Designing a minibinder for an excisionase family DNA-binding protein

Our starting design is a helical minibinder of 86 residues, which lays its first and fourth helices against an excisionase family DNA-binding protein from Intestinibacter bartlettii. Every structure here, and everything I call an effect on binding, is a computational prediction rather than a measurement.

The target's sequence: MATETEKFIIRNIAQADLINSILERIDLPEIIQKFRTNDEFKARDYMTVKEFSKYLNCSEAYVRSLIQYGRKNNSFYVAKVGREYRIDRISYDKWVAAGGEF

The starting design: QSILSEKMEAAMVLINLLSALKTMSDEDRNELKEAYENGETEYEGSPLLRELQRLAVILIIAAGEGKSPKKAVDSFIDIFYEIMNQ

Predicted starting complex, target first:
Amino acid sequence: MATETEKFIIRNIAQADLINSILERIDLPEIIQKFRTNDEFKARDYMTVKEFSKYLNCSEAYVRSLIQYGRKNNSFYVAKVGREYRIDRISYDKWVAAGGEF
Amino acid sequence: QSILSEKMEAAMVLINLLSALKTMSDEDRNELKEAYENGETEYEGSPLLRELQRLAVILIIAAGEGKSPKKAVDSFIDIFYEIMNQ
């Protein structure tokens, strides 16, 4: 039966091993830097249902069904602003380019 | 915004995991373990982001048990980069 001291040592070894395994494969300083400095990413292409229907040349009803699908399957990003949905065109186009089908 | 927000949330999951591994008390870790075992942990966001959060919880609990599960670490890293490369 392990003593409290032995349990403490074993936990610290496991902690160190997990941290090292993660940090060997993830560049944490780079991630933090992107988080702090990526204000430019605010230039996004969110479209209303009406705008997206014109973009796809389809009905607004089709866009609303597409939004339900995309939200349920996490296929592309949709923001809710009040009671309105906005679709991120960039993520939608990426999903289609990767072979996504509705 | 929602892609950037998801990438930012994934980064926060990573940072919180590393902080918890270093500093979470045994009492808090035991409470987390009990919540996990009782199905009381809740996760938010996309399916990938929710799975990332779940794996972080598993890793925190495992460390408290003196374990370092390689498959869970690999899965966490794979899902993390799947989110970051969207």

On binder helix 1, M8 and M12 rest on the target's F35, while L14, L17, L18 and L21 cover a hydrophobic stretch comprising the target's L18, I19, I22, I26 and L28. Helix 4 brings I77, F80 and Y81 against the target's I26. Binder D26 and D74 form salt bridges with the target's R11 and R25, respectively. Each variant is built on, and compared with, the best design so far, which I call the template.

We begin with L17->F + L59->T + G64->D. Binder L17 lies against the target's I22, while L59 and G64 graze its L18 and R11, respectively. When these mutations enter the template, predicted binding is weakened. No reliable pose emerges, so we have no new contacts to inspect and cannot separate the mutations.

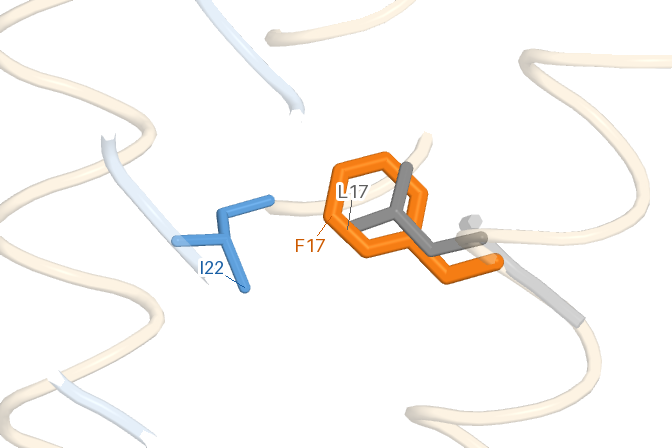
L17->F near the target's I22, overlaid on the template's pose, with the old side chain gray, the new one orange and target residues blue. In every panel, a dashed line is a polar contact in that particular model; some don't hold up in repeat predictions, and the text doesn't count them.

Now take L59->F + A63->F + D74->Y. Binder L59 and A63 both skim the target's L18, and D74 pairs with its R25. This combination in the binder greatly weakens predicted binding, and the complex cannot be placed with confidence. The phenylalanines may crowd the interface, and tyrosine cannot keep the salt bridge.

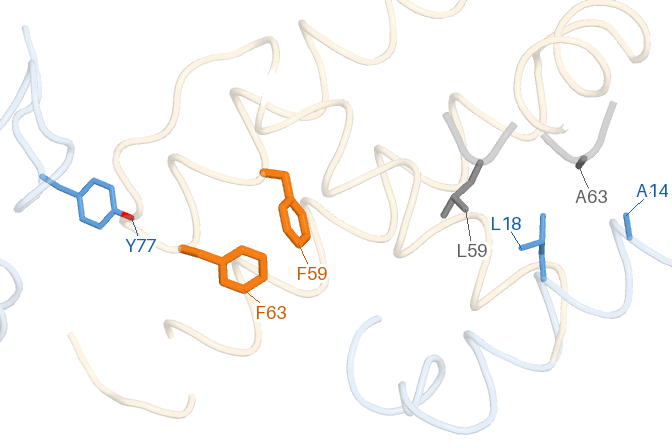
A63->F and L59->F, overlaid on the template's pose, with the target's A14, L18 and Y77.

Next comes L14->N + K67->N + F80->H. Binder L14 contacts the target's I26 and L28, F80 its I26 and I31, and K67 brushes its A14 and L18. The predicted consequence is much weaker binding, again without a dependable pose. Polar replacements for L14 and F80 plausibly suit this greasy patch poorly.

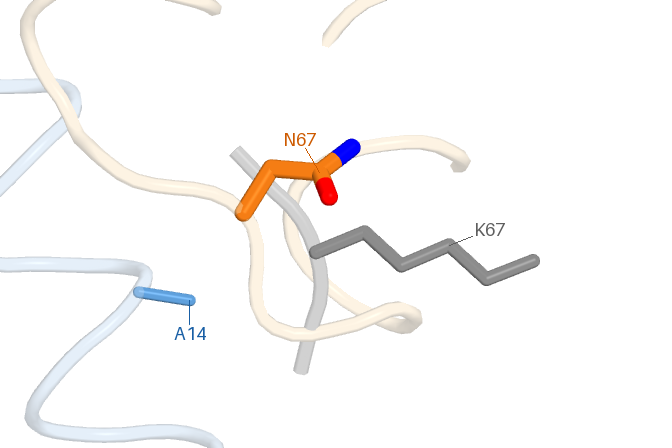
K67->N near the target's A14, overlaid on the template's pose.

Consider M12->Y + T41->I + A63->V. Binder M12 rests on the target's F35, T41 has no lasting contact, and A63 lightly meets its R11, A14 and L18. The modelled interaction benefits, and this variant becomes the template. The pose shifts: Y12 now lies against the target's F41, R44 and Y46 and hydrogen-bonds to its K42 backbone, I41 reaches its G82, and V63 settles on its Q15 and L18. Binder S19 gains a hydrogen bond to the target's R86, while L17 loses its packing on the target's I22. Broader coverage probably helps, though no single mutation can take the credit.

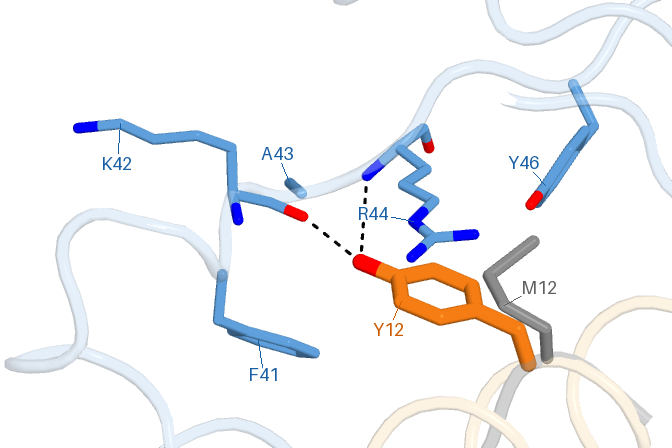
M12->Y with the target's F41, K42, A43, R44 and Y46, the old binder overlaid on the new pose.

We turn to S19->D + V73->T + E82->K. Binder S19 has that bond to the target's R86, V73 grazes its L18, S21, I22 and R25, and E82 makes no persistent contact. All told, the variant is predicted to bind more strongly, and all three mutations carry forward. D19 turns the hydrogen bond into a salt bridge, T73 stays marginal, and K82 finds no partner. Binder S68 also recovers a bond to the target's D17 that the shift had broken. The charge pair is an appealing explanation, but it is not tested alone.

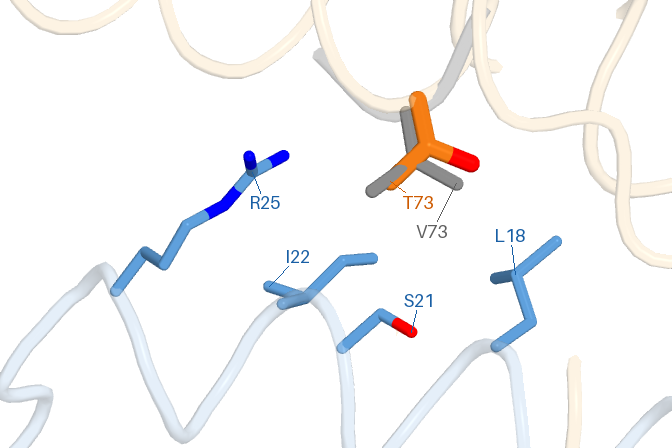
V73->T beside the target's L18, S21, I22 and R25.

Then we have I41->V + K67->A + F80->R. Binder I41 sits on the target's G82, K67 skims its A14, and F80 covers its I26 and I31. With these introduced, predicted binding is sharply weakened, and no trustworthy pose remains. Putting a charge against isoleucines is a likely cost, although the other mutations may contribute.

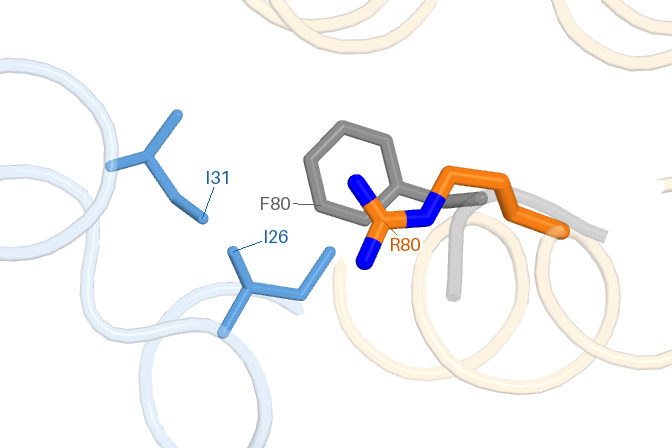
F80->R near the target's I26 and I31, overlaid on the template's pose.

Look now at M8->E + T73->I + Y81->K. Binder M8 spans the target's F35, N38, E40 and F41, and T73 brushes its L18, S21 and I22. Binder Y81 lies on the target's I26 and hydrogen-bonds to its R25 backbone. These mutations weaken computed binding. E8 keeps the target's phenylalanines and bonds to its N38, and I73 packs on its L18 and S21. K81 keeps the backbone bond but gives up the target's I26, and a salt bridge from binder E40 to the target's R83 disappears. Those losses may outweigh the gains.

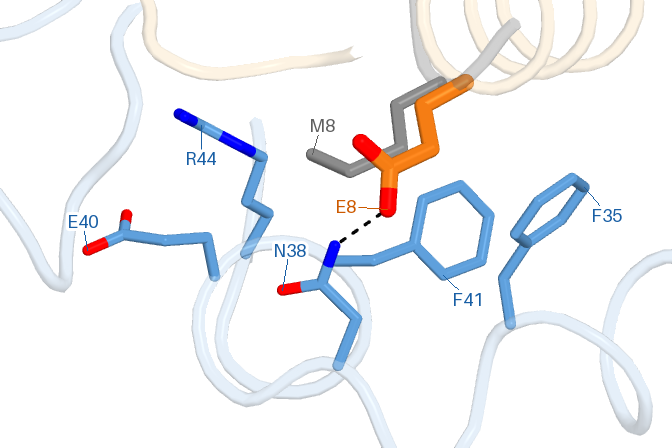
M8->E among the target's F35, N38, E40, F41 and R44.

In L4->M, we change a binder leucine that leans on the target's F35. The expected consequence is essentially preserved binding, and the template stays. M4 meets the target's F41 instead, apparently trading one hydrophobic contact for a comparable one.

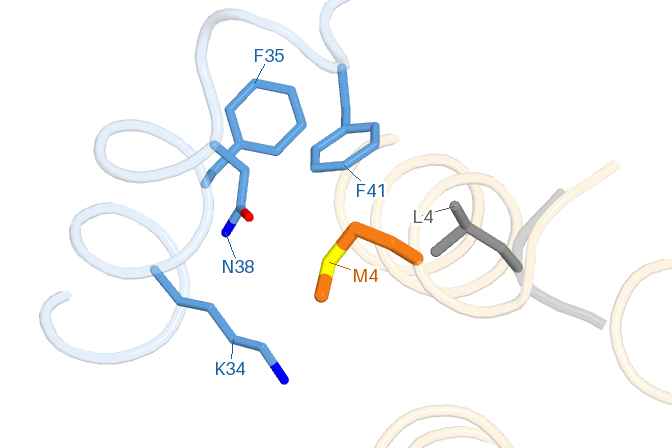
L4->M with the target's K34, F35, N38 and F41.

With L17->H, we change a binder leucine that by now only grazes the target's I22. The predicted interaction benefits greatly, and this becomes the template. H17 packs against V81 on a target strand. Elsewhere, binder I15 gains the target's L28, N16 gains its Y46, and Y12 bonds to its R44 backbone, while M8 gives up some contact. The compact, polar ring seems to suit this spot and may help helix 1 seat better.

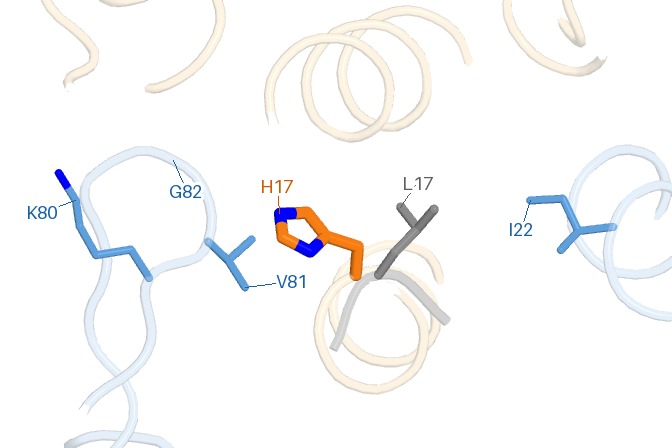
L17->H with the target's I22, K80, V81 and G82.

Next is Y12->K + E44->Q + V57->L. Binder Y12 lies on the target's R44 and Y46 and makes that backbone bond. Binder E44 pairs with the target's R71 and touches its K80, while V57 skims its G82. Overall, the variant is predicted to bind far more weakly. None of the new residues holds a stable contact, and binder E9 loses its salt bridge to the target's R44. Removing a ring and an acid, while adding a positive charge near arginine, probably explains much of this.

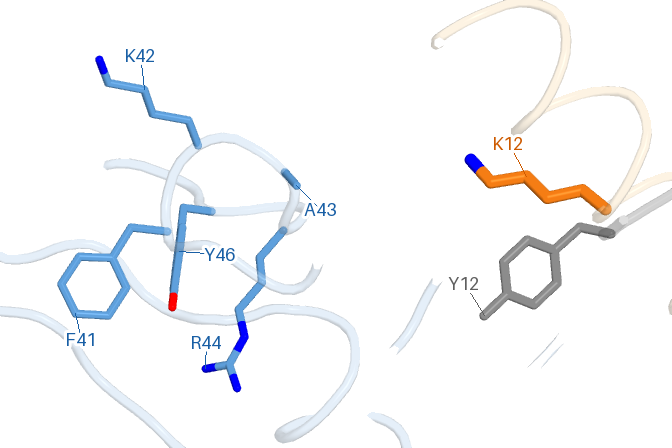
Y12->K with the target's F41, K42, A43, R44 and Y46.

Now consider A35->G, where the alanine, on binder helix 2, sits against the target's R83. When glycine is introduced, modelled binding is greatly weakened. That contact vanishes, binder I15 loses the target's L28, and N16 loses its Y46 and R86. Alanine may matter both as a small packing surface and as a helix stabilizer.

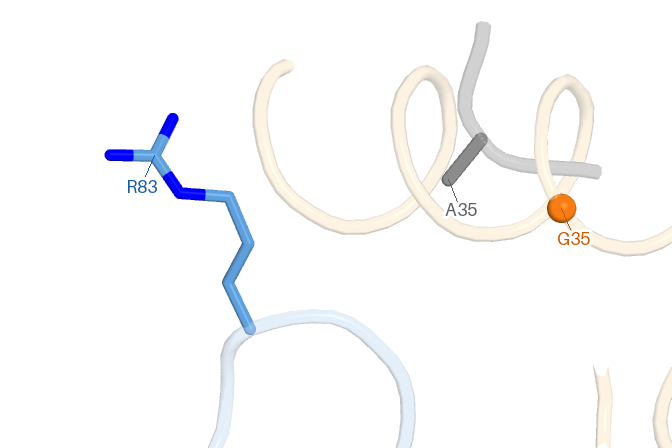
A35->G beside the target's R83.

Take R29->E + E40->Y + V63->H. Binder R29 is close to the like-charged R11 of the target, E40 pairs with its R83, and V63 rests on its Q15 and L18. Together they weaken predicted binding severely, leaving no credible pose. Any relief of repulsion at position 29 may be outweighed by the lost salt bridge or the bulkier residue at 63.

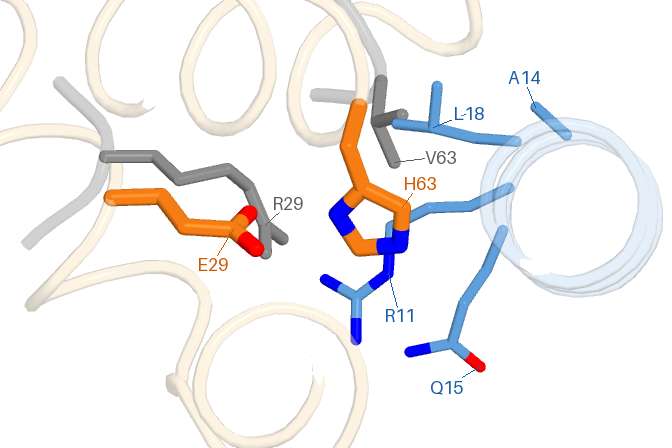
V63->H and R29->E with the target's R11, A14, Q15 and L18.

We move to A11->E + L14->P + D19->N, all on binder helix 1. A11 contacts the target's F35, L14 its I26, and D19 pairs with its R86. The computed consequence is far weaker binding, with the pose unresolved. Each is a plausible culprit: glutamate brings charge to an aromatic surface, proline disrupts helices, and asparagine cannot form a salt bridge.

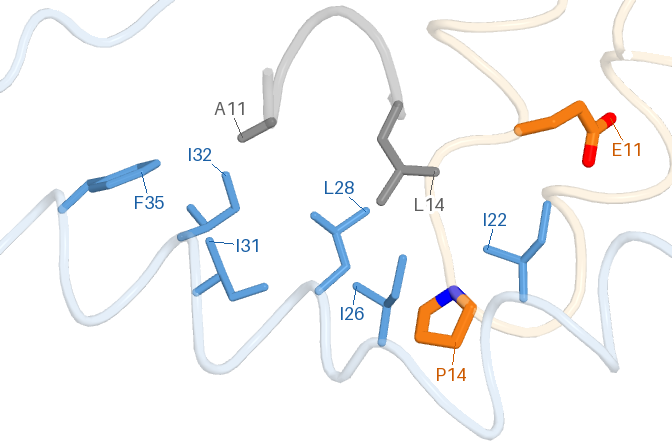
L14->P and A11->E, overlaid on the template's pose, with the target's I22, I26, L28, I31, I32 and F35.

In L18->R, the binder's leucine starts out nestled against the target's I19 and I22. The predicted interaction suffers badly. The arginine only brushes the target's L23 and L28, binder H17 leaves the target's V81, and L21 loses a backbone hydrogen bond to its Q15. A long, charged side chain appears ill suited to this hydrophobic site.

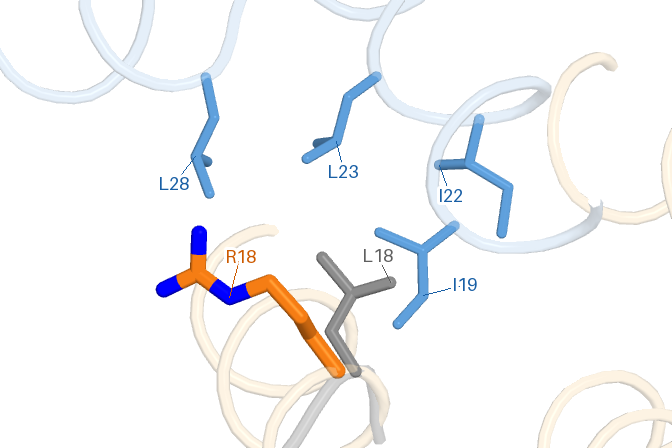
L18->R among the target's I19, I22, L23 and L28.

Then comes H17->W + M24->W + A35->D. Binder H17 packs on the target's V81, M24 grazes the same residue, and A35 meets its R83. On balance, the variant is expected to bind much more weakly. The new contacts look attractive: W17 lies on the target's L18 and I22, W24 covers its V81, and D35 forms a salt bridge with its R83. Yet binder L18 loses the target's I19 and I22, and I15 loses its L28. The added bulk may displace packing that matters more.

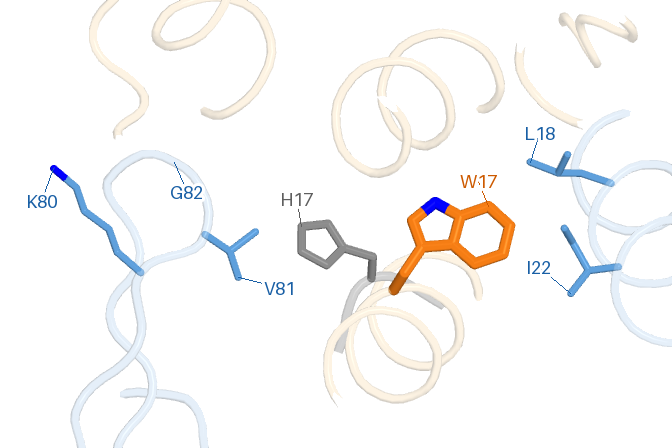
H17->W with the target's L18, I22, K80, V81 and G82.

Consider I15->L + H17->F + L59->I. Binder I15 contacts the target's L28 and I32, H17 its V81, and L59 its L18. When these enter the template, predicted binding falls steeply. L15 keeps only the target's L28, I59 hardly reaches its L18, and F17 goes to its I22. Binder S68 also loses the target's D17. Like tryptophan, phenylalanine abandons the target's V81, hinting that a ring alone is not enough at 17, though neither is tested separately.

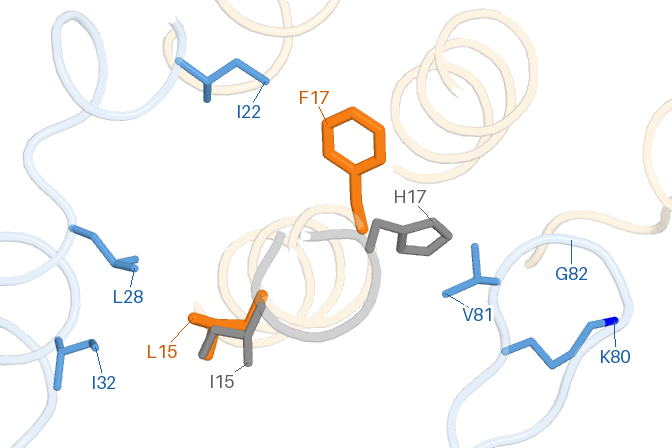
H17->F and I15->L with the target's I22, L28, I32, K80, V81 and G82.

Now we have V13->I + V63->S + Y81->Q. Binder V13 has no regular contact, V63 sits on the target's Q15 and L18, and Y81 meets its I26 and R25 backbone. This set greatly weakens modelled binding. I13 still finds no partner, and S63 lets go of the target's L18. Q81 adds a hydrogen bond to the target's R25 but loses its I26, as lysine did. Polar contacts seem a poor exchange for hydrophobic cover here.

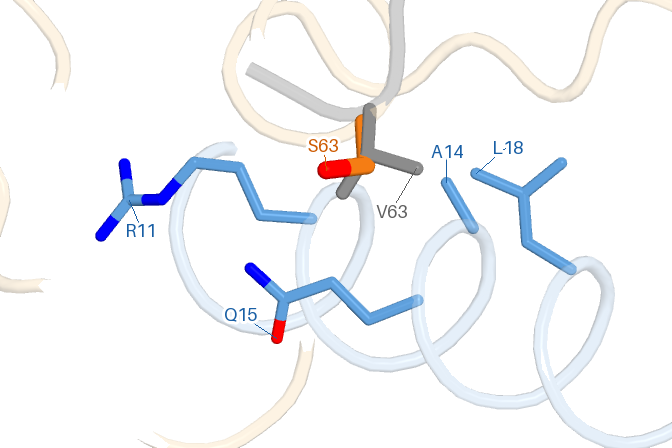
V63->S with the target's R11, A14, Q15 and L18.

In Y12->W, the binder's tyrosine starts against the target's R44 and Y46, hydrogen-bonded to the R44 backbone. The predicted consequence is much weaker binding. W12 keeps both packing partners and adds the target's F41, but the hydrogen bond is gone. That suggests tyrosine's hydroxyl, or its narrower shape, counts for more than extra aromatic surface.

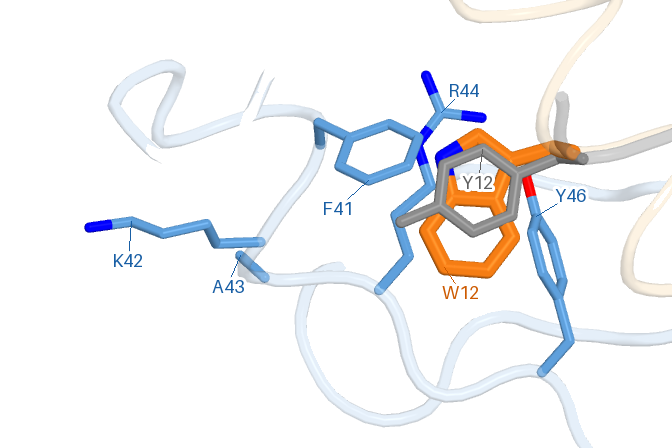
Y12->W with the target's F41, K42, A43, R44 and Y46.

The best design therefore carries M12->Y + L17->H + S19->D + T41->I + A63->V + V73->T + E82->K. Its interface is modelled with confidence, and it is predicted to bind far better than the start.

The final sequence: QSILSEKMEAAYVLINHLDALKTMSDEDRNELKEAYENGEIEYEGSPLLRELQRLAVILIIAVGEGKSPKKATDSFIDIFYKIMNQ

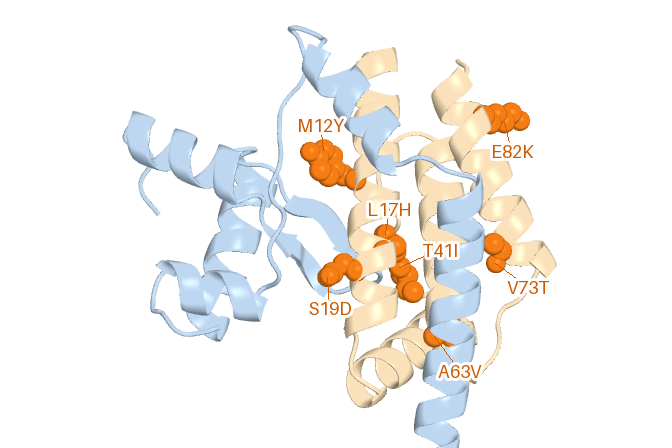
The whole final complex, with the target pale blue, the binder pale orange and side chains that differ from the start as orange spheres.

So what does this target want? The predictions favor hydrophobic side chains at binder positions 14, 15, 18 and 80, along the target's stretch from I19 to I32, with Y81 covering its I26 and nonpolar residues at 4, 8 and 11 around its F35. The clearest preferences come from single mutations: tyrosine over tryptophan at binder position 12, histidine over leucine at 17, leucine over arginine at 18, and alanine over glycine at 35. Position 4 accepts leucine or methionine.

Less certainly, because these positions change only in groups, the predictions favor valine at binder position 63, isoleucine at 41, and acids at 19, 40, 44 and 74, facing the target's R86, R83, R71 and R25, respectively. They disfavor charged or polar groups on the hydrophobic stretch, large rings at 17 or 63, glycine or proline at these helical contacts, and new contacts that cost helix 1 its packing.